Designing a nanobody against a folate pathway pyrophosphokinase

An arginine on one of the target's helices was the most distinctive residue of this site, a positive charge on a long stalk beside a patch of nonpolar side chains. The target was 2-amino-4-hydroxy-6-hydroxymethyldihydropteridine pyrophosphokinase, and the binder was a nanobody. Nothing was measured experimentally, so all structures and binding effects here are computed predictions.

Target sequence: MSPNRSWRHAILGLGGNLGDPRRSMAEALRALDARSDCRVVAVSRLYRTPPWGKTDQDWFFNACAEVETTLDPEALLAACLDIERAMKRVRMERWGPRTIDIDLLTFGDLNRASATLTLPHPRMTERGFVLKPLADFAADLAVEGRTVIEWLGRADVTGIEVADESVEWWRAEE

Starting nanobody: DVQLQASGGGSVQAGGSLRLSCVASQNLYDFYAMGWYRQVPGSQRERVALILLDLIYYAGSVEGRFTISRDNAKNSIYLQMNNLKPEDSAVYYCRAEGSRRYWGQGTQVTVSS

A model of the two together, with the target as the first chain:
């Protein structure tokens, strides 16, 4: 660990709906936690929502996590993208389709607007499937002038339900 | 049922090298994570090296000195340990994770000053 690098806090949103999303999302968090420059410090419960339009599509799963990192925001985004791509490269025949999305929601108090990165995430204050898990550990976090719990009170959370009451769902069992 | 056979431990002087091997009883494509852990008496097992998906991670204390690799044709993973230090002395275990988590038996590494 480099003693001259400060650890920063970032909030991630995770989602998936193909194959075994619970396992894929847990593997993604374990991959981040395995890095020398990242630590997973909080994870929400696991949530699910029904498919859009009442189709036969699979349920969407969502969670949020807080990580500590010595990476800057662009490097953290790149690390998340590496994990997404690795999920697509893993052999599918044994484990089924493996796709997940990892969004960088906040990075400390930083405001960033570039072609590749907007912080805070531009749609997080509108998304019940982000706000509801995020409130599990960051209800008092201020984003764009309101706390997460305040934004949650304004958001549509219809159909969102807890899929796992534990905040340890992401850890490997012994 | 999955069995993991770890081997290659031994005694070496500081600065020396060892190569650990772990042979799985089935195809390595059945596992999304494989790695090496070590334990000294009275302590918890600590992760040394991990292949998770196709990403590779090392503990900070071994980075640059240890290399994990896999050989799918031999159903094996390896840990090449170079520039060994007395602090690396431990029982080393391989682990694989697929539908369940599996541990190999330990192999002792002893590094003398």
């Amino acid at each position: 660990m480099s003693p001259n690098r400060s650890w920063r806090h970032a909030i991630l949103g995770l989602g998936g709906n193909l194959g075994d999303p619970r396992r894929s999302m847990a593997e993604a968090l374990r991959a981040l936690d395995a890095r020398s420059d990242c630590r997973v410090v909080a994870v929400s419960r696991l949530y699910r929502t029904p498919p859009w339009g009442k189709t036969d599509q699979d349920w969407f799963f969502n969670a949020c996590a807080e990580v500590e990192t010595t990476l800057d925001p662009e490097a953290l985004l790149a690390a998340c993208l590496d994990i997404e791509r690795a999920m697509k490269r893993v052999r599918m025949e044994r484990w089924g389709p493996r796709t997940i999305d990892i969004d960088l929601l906040t990075f400390g108090d930083l405001n960033r607007a570039s072609a590749t990165l907007t912080l805070p995430h531009p749609r997080m204050t509108e998304r019940g499937f982000v706000l509801k898990p995020l409130a599990d550990f960051a209800a008092d976090l201020a984003v764009e002038g309101r706390t997460v719990i305040e934004w949650l009170g304004r958001a549509d959370v219809t159909g969102i339900e807890v899929a796992d009451e534990s905040v340890e769902w992401w850890r490997a069992e012994e | 049922d999955v069995q993991l056979q770890a081997s290659g431990g031994g005694s070496v002087q500081a600065g020396g090298s060892l190569r650990l091997s772990c042979v799985a009883s089935q195809n390595l494509y059945d596992f999304y994570a494989m790695g090496w852990y070590r334990q000294v008496p009275g302590s918890q097992r600590e992760r040394v090296a991990l292949i998770l998906l196709d990403l590779i991670y090392y503990a900070g204390s071994v980075e640059g000195r240890f290399t994990i690799s896999r050989d799918n044709a031999k159903n094996s993973i390896y840990l090449q340990m170079n520039n060994l230090k007395p602090e690396d002395s431990a029982v080393y275990y391989c682990r694989a994770e697929g539908s369940r988590r599996y541990w190999g038996q330990g192999t002792q590494v002893t590094v003398s000053s």

Numbering is sequential along each chain, with no antibody scheme. That arginine, the target's Arg30, initially met the binder's Tyr32 in CDR1 and Glu97 in CDR3. The binder's CDR2 lay across helices carrying the target's Ala31, Ala34, Ile83, Ala86 and Met87, while CDR3 reached the target's C-terminal tail. Each design was made from, and compared with, the best so far, the incumbent.

The first design, L53H with R101L, was a predicted regression from the starting nanobody. The binder's Leu53 in CDR2 had rested on the target's Ala86, Met87 and Val90, and its Arg101 in CDR3 had hydrogen-bonded to the tail and formed a salt bridge with Glu174. The variant could not be placed reliably, and either the added polarity or the lost charge could have been responsible.

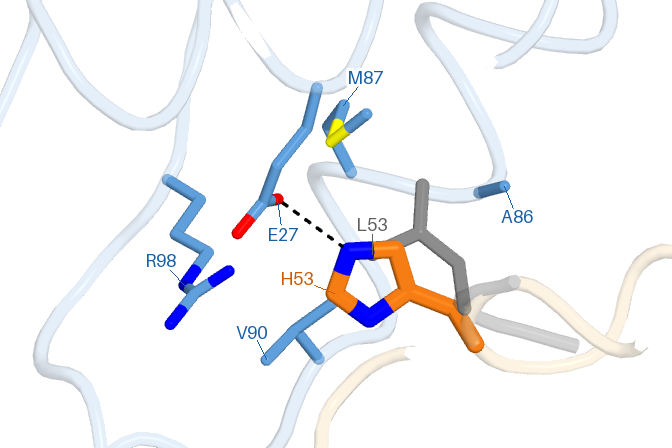
L53H near the target's Ala86, Met87 and Val90, with the old side chain gray, the new one orange and target residues blue. Each close-up shows one of several predicted models, with close polar atoms joined by dashes; only those that persist from model to model count as bonds in the text.

Incorporating Y32F was predicted to boost affinity greatly. The binder's Tyr32 had leaned on the target's Glu27 and hydrogen-bonded to Arg30, whereas phenylalanine lay against Glu27, Arg30 and Ala31. In CDR3, the Gly98 backbone switched its hydrogen bond from the target's Arg23 to Arg30, and Ser99 gained a backbone bond to the target's Glu173. Removing the hydroxyl apparently let both loops settle better. This became the incumbent.

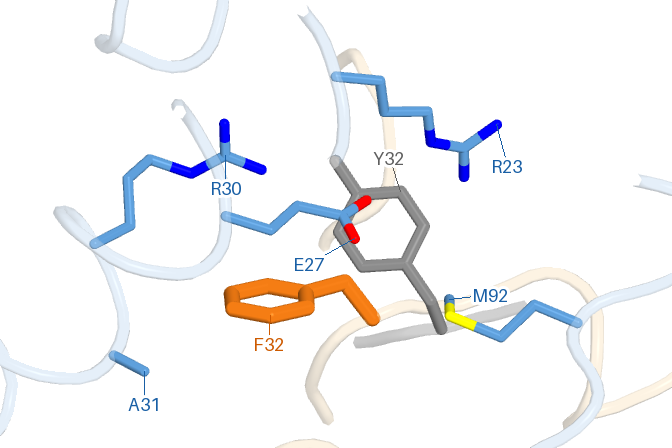
Y32F with the target's Glu27, Arg30 and Ala31.

The thing to know about L55W was that it severely weakened the modelled interaction. The binder's Leu55 in CDR2 had sat against the target's Ala86, and with tryptophan no dependable binding arrangement emerged. The indole was probably too bulky to fit against that helix.

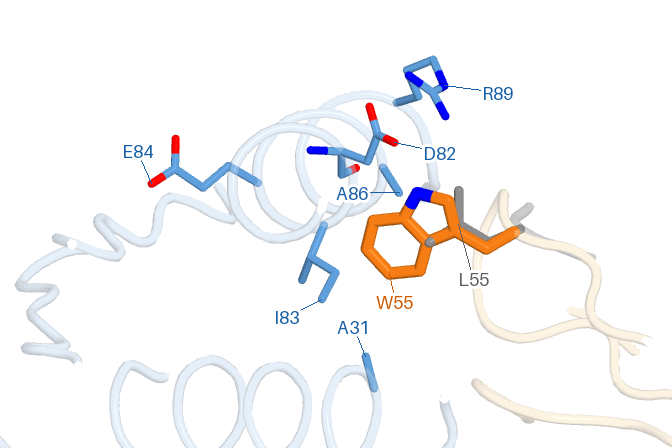
L55W, overlaid on the earlier design's pose, near the target's Asp82, Ile83 and Ala86.

L53F was a predicted improvement on the incumbent. The ring kept leucine's contacts with the target's Ala86 and Met87 and exchanged Val90 for Glu27, plausibly filling the space between the helices better. The binder's Tyr57 gained a hydrogen bond to the target's Arg35, while its Arg101 lost the salt bridge to Glu174. L53F was carried forward alongside Y32F.

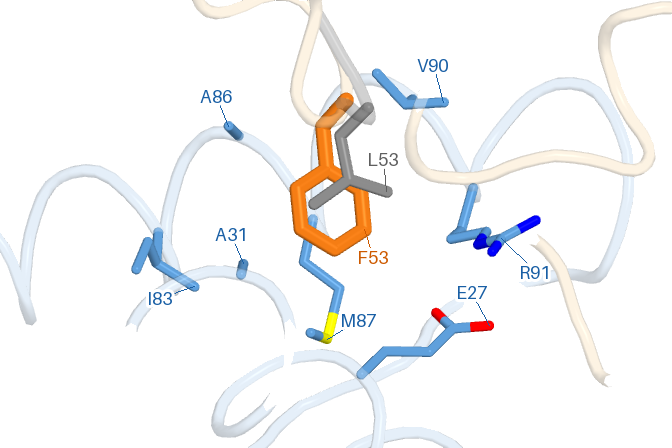
L53F with the target's Glu27, Ala86, Met87 and Val90.

Incorporating Y29S and F32Y was expected to reduce affinity sharply. In CDR1, Tyr29 had lain against the target's Arg94, while serine only grazed Met92. Tyr32 regained its hydrogen bond to the target's Arg30, but the backbone bonds from the binder's Gly98 and Ser99 disappeared. That mirrored the Y32F result and made the hydroxyl a likely culprit, although Y29S was not tested alone.

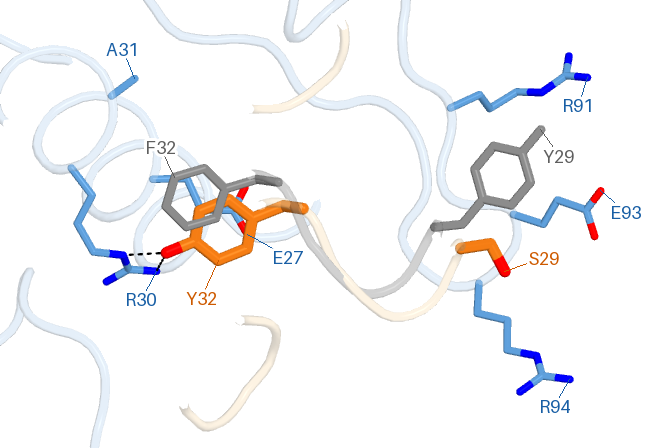
F32Y and Y29S with the target's Glu27, Arg30 and Arg94.

With F53V, the modelled interaction weakened drastically. The binder's Phe53 had spanned the target's Glu27, Ala86 and Met87, and the valine variant had no trustworthy placement. Valine is nonpolar too, but short and branched near the backbone, so it probably lacked the reach of leucine or phenylalanine.

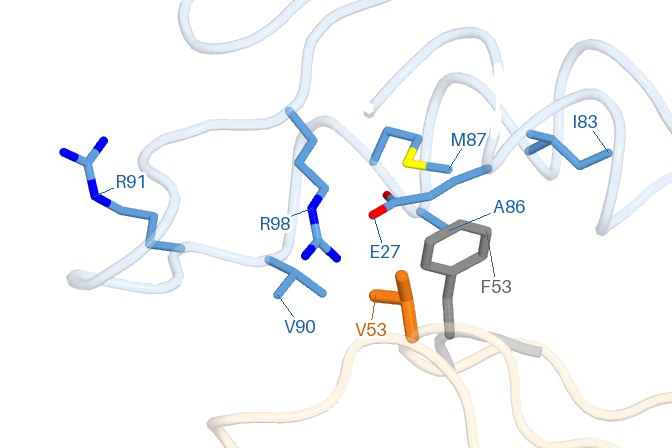
F53V near the target's Glu27, Ala86 and Met87.

N27V came out about level with the incumbent in predicted binding. Neither side chain at this CDR1 position touched the target consistently. The binder's Arg100 lost a hydrogen bond to the target's Glu174 backbone at no evident cost, and the incumbent stayed.

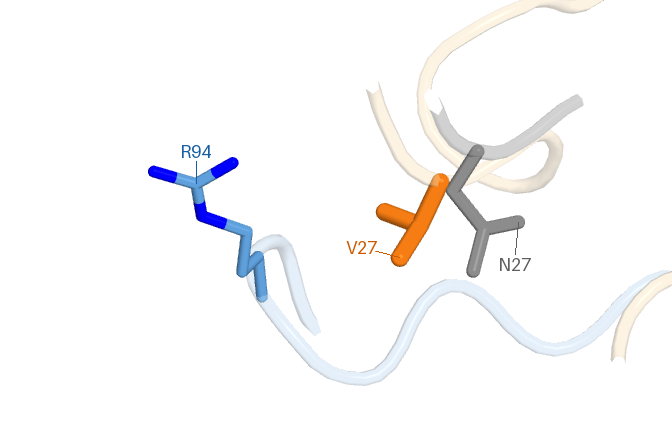
N27V with the target's Arg94.

Incorporating D54G was predicted to cut affinity heavily. The binder's Asp54 in CDR2 had formed a salt bridge with the target's Arg89 and touched Val90. With glycine, the complex could not be modelled convincingly. Losing the charge pair was a plausible cause, though glycine may also have loosened the loop.

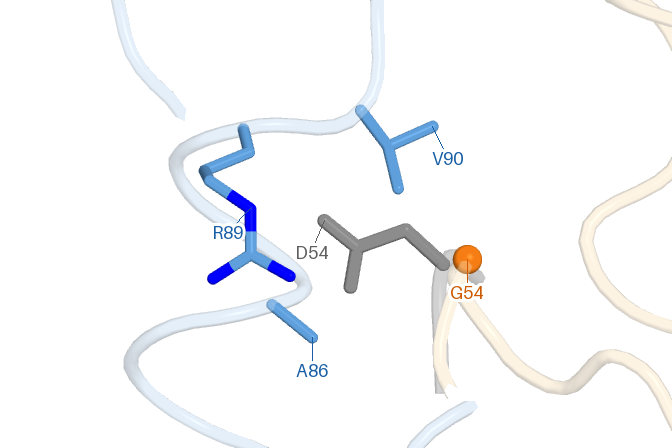
D54G near the target's Ala86, Arg89 and Val90.

The pair A33I and R100K strengthened the predicted interaction. In CDR1, Ala33 had made no lasting contact, but isoleucine reached the target's Arg30. In CDR3, lysine kept arginine's contact with the target's Glu173 without the hydrogen bond to Glu174. Extra nonpolar surface against Arg30 may have helped, but neither change was isolated. Both entered the incumbent.

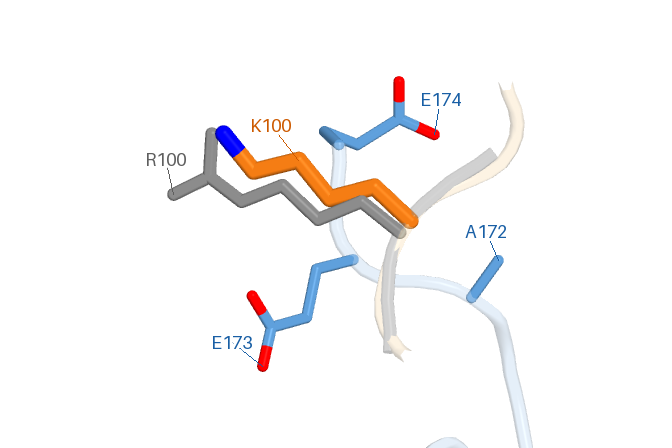
R100K with the target's Ala172, Glu173 and Glu174.

Y57T made no real difference to predicted binding. The binder's Tyr57 in CDR2 had rested on the target's Arg35 and hydrogen-bonded to it, and threonine kept no steady contact. That interaction therefore looked dispensable, perhaps because water could satisfy the arginine equally well. The incumbent kept its tyrosine.

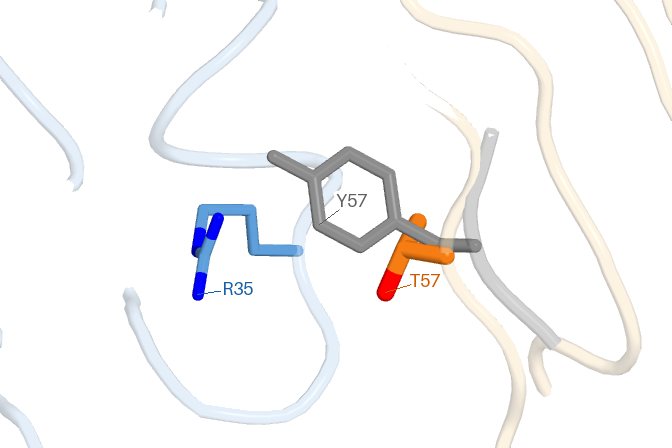
Y57T with the target's Arg35.

Incorporating Y29H and L55I was not expected to alter affinity appreciably. The binder's Tyr29 had no stable contact by then, and histidine only brushed the target's Arg94 and Trp95. Ile55 touched the target's Asp82, Ile83 and Ala86 just as leucine had, consistent with room for a medium aliphatic side chain. Neither change was kept.

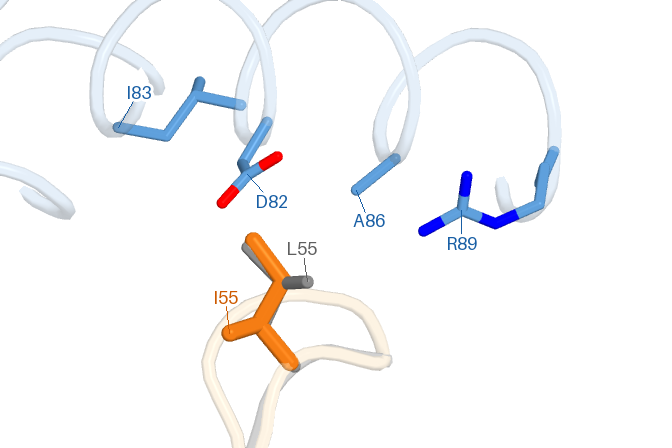
L55I with the target's Asp82, Ile83 and Ala86.

The thing to know about F53H was that it greatly weakened the modelled interaction. Histidine still met the target's Ala86 and Met87 but lost phenylalanine's contacts with Glu27 and Ala31. A smaller, polar ring seemed a poor match for this largely nonpolar spot, which may also have hurt the earlier design containing L53H.

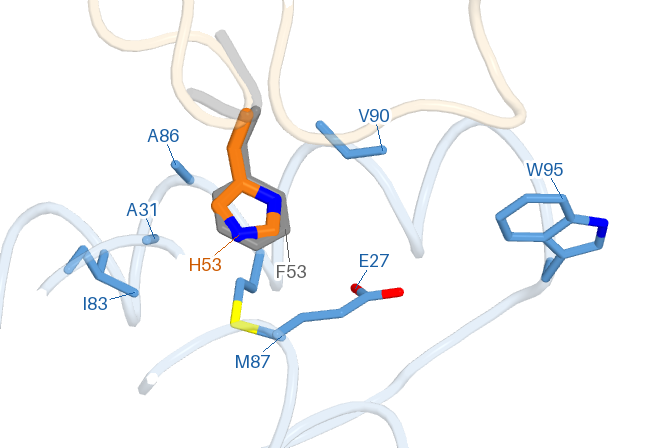
F53H with the target's Glu27, Ala31, Ala86 and Met87.

D30H with S99G roughly tied the incumbent in the predictions. The binder's Asp30 in CDR1 had only skimmed the target's Arg23, and histidine found no regular partner. The binder's Gly99 preserved serine's bond to the target's Glu173, as suited a bond between backbones that needs no side chain. The pair was not adopted.

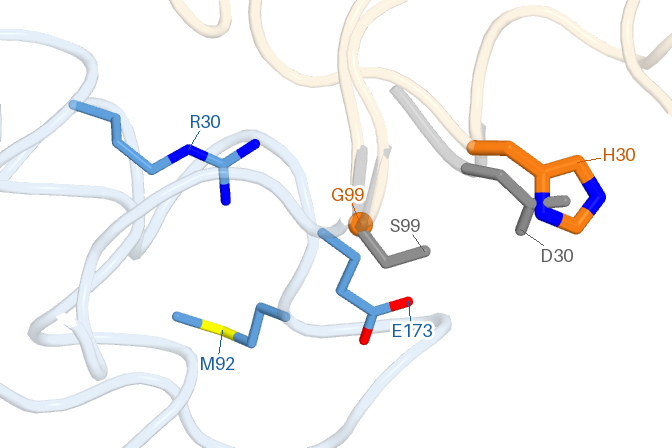
S99G and D30H with the target's Arg30, Met92 and Glu173.

Incorporating E97M was predicted to lower affinity substantially. The binder's Glu97 had formed a salt bridge with the target's Arg30. Methionine lay against Arg30 and Ala172 but could not balance the charge, and the binder's Phe53 lost touch with the target's Glu27. Nonpolar contact was apparently no substitute for the ion pair.

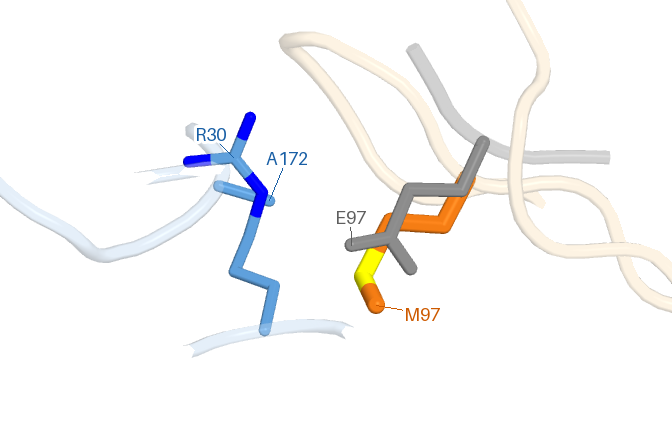
E97M with the target's Arg30 and Ala172.

Y29I left the modelled interaction essentially alone. Isoleucine reached the target's Arg94, where the binder's Tyr29 had no steady hold, but the new contact brought no clear benefit, perhaps because it lay at the rim of the site. The incumbent stood.

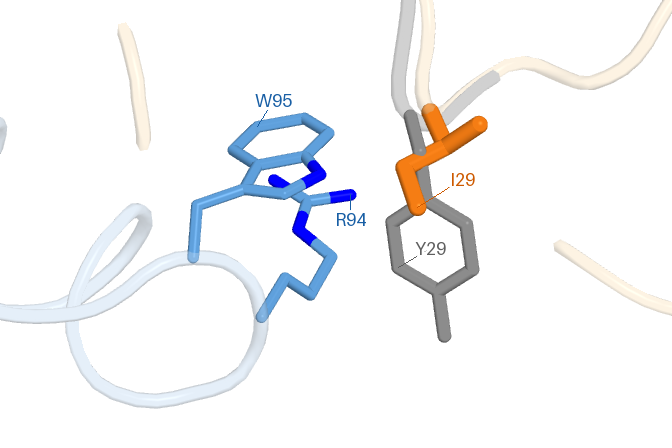
Y29I with the target's Arg94 and Trp95.

E97T was a large predicted regression from the incumbent. Threonine made only slight contact with the target's Arg30, and the salt bridge was gone. Since a long nonpolar replacement and a short polar one both fared badly, the missing negative charge was the simplest explanation.

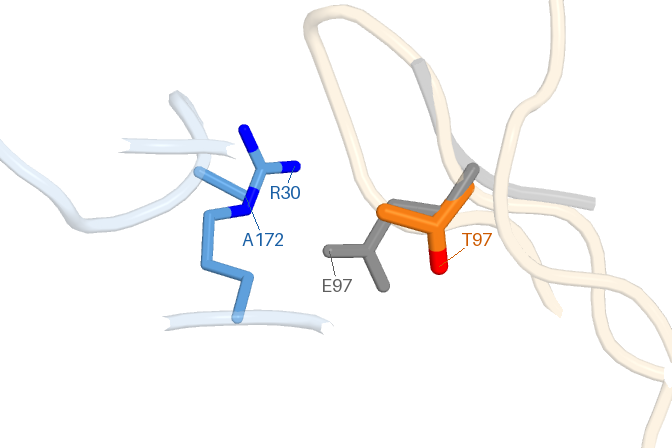
E97T with the target's Arg30 and Ala172.

The best design overall carried Y32F, A33I, L53F and R100K. It was predicted to bind far better than the starting nanobody, with a confidently modelled interface.

Final nanobody: DVQLQASGGGSVQAGGSLRLSCVASQNLYDFFIMGWYRQVPGSQRERVALILFDLIYYAGSVEGRFTISRDNAKNSIYLQMNNLKPEDSAVYYCRAEGSKRYWGQGTQVTVSS

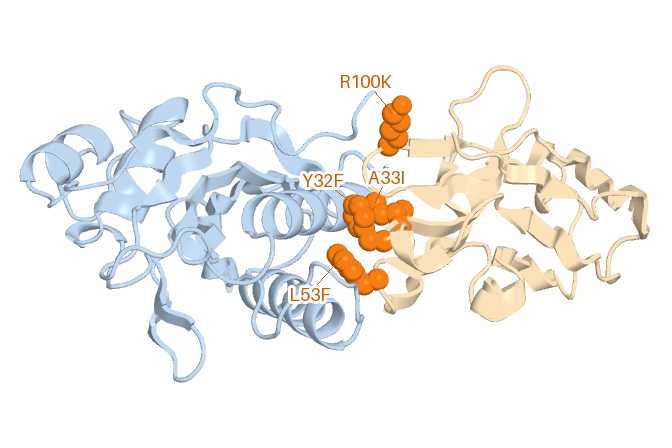
The final complex, with the target pale blue, the binder pale orange and side chains that differ from the start as orange spheres.

For this target, the predictions favored surrounding Arg30 with an acid at binder position 97, a phenylalanine at 32 and a backbone hydrogen bond from Gly98. Isoleucine at 33 joined that group, though its benefit was seen only together with Lys100. Along the target's helices, they favored a large nonpolar ring at binder position 53 against Ala31, Ala86 and Met87, aspartate at 54 facing Arg89, and leucine or isoleucine at 55 against Ile83 and Ala86.

Binder positions 27, 29, 30, 57 and 99 each accepted a substitution with little predicted effect, so they looked like lower priorities. The changes to avoid, by these predictions, were a hydroxyl on the ring at 32, valine or histidine at 53, tryptophan at 55, and loss of the acid at 54 or 97.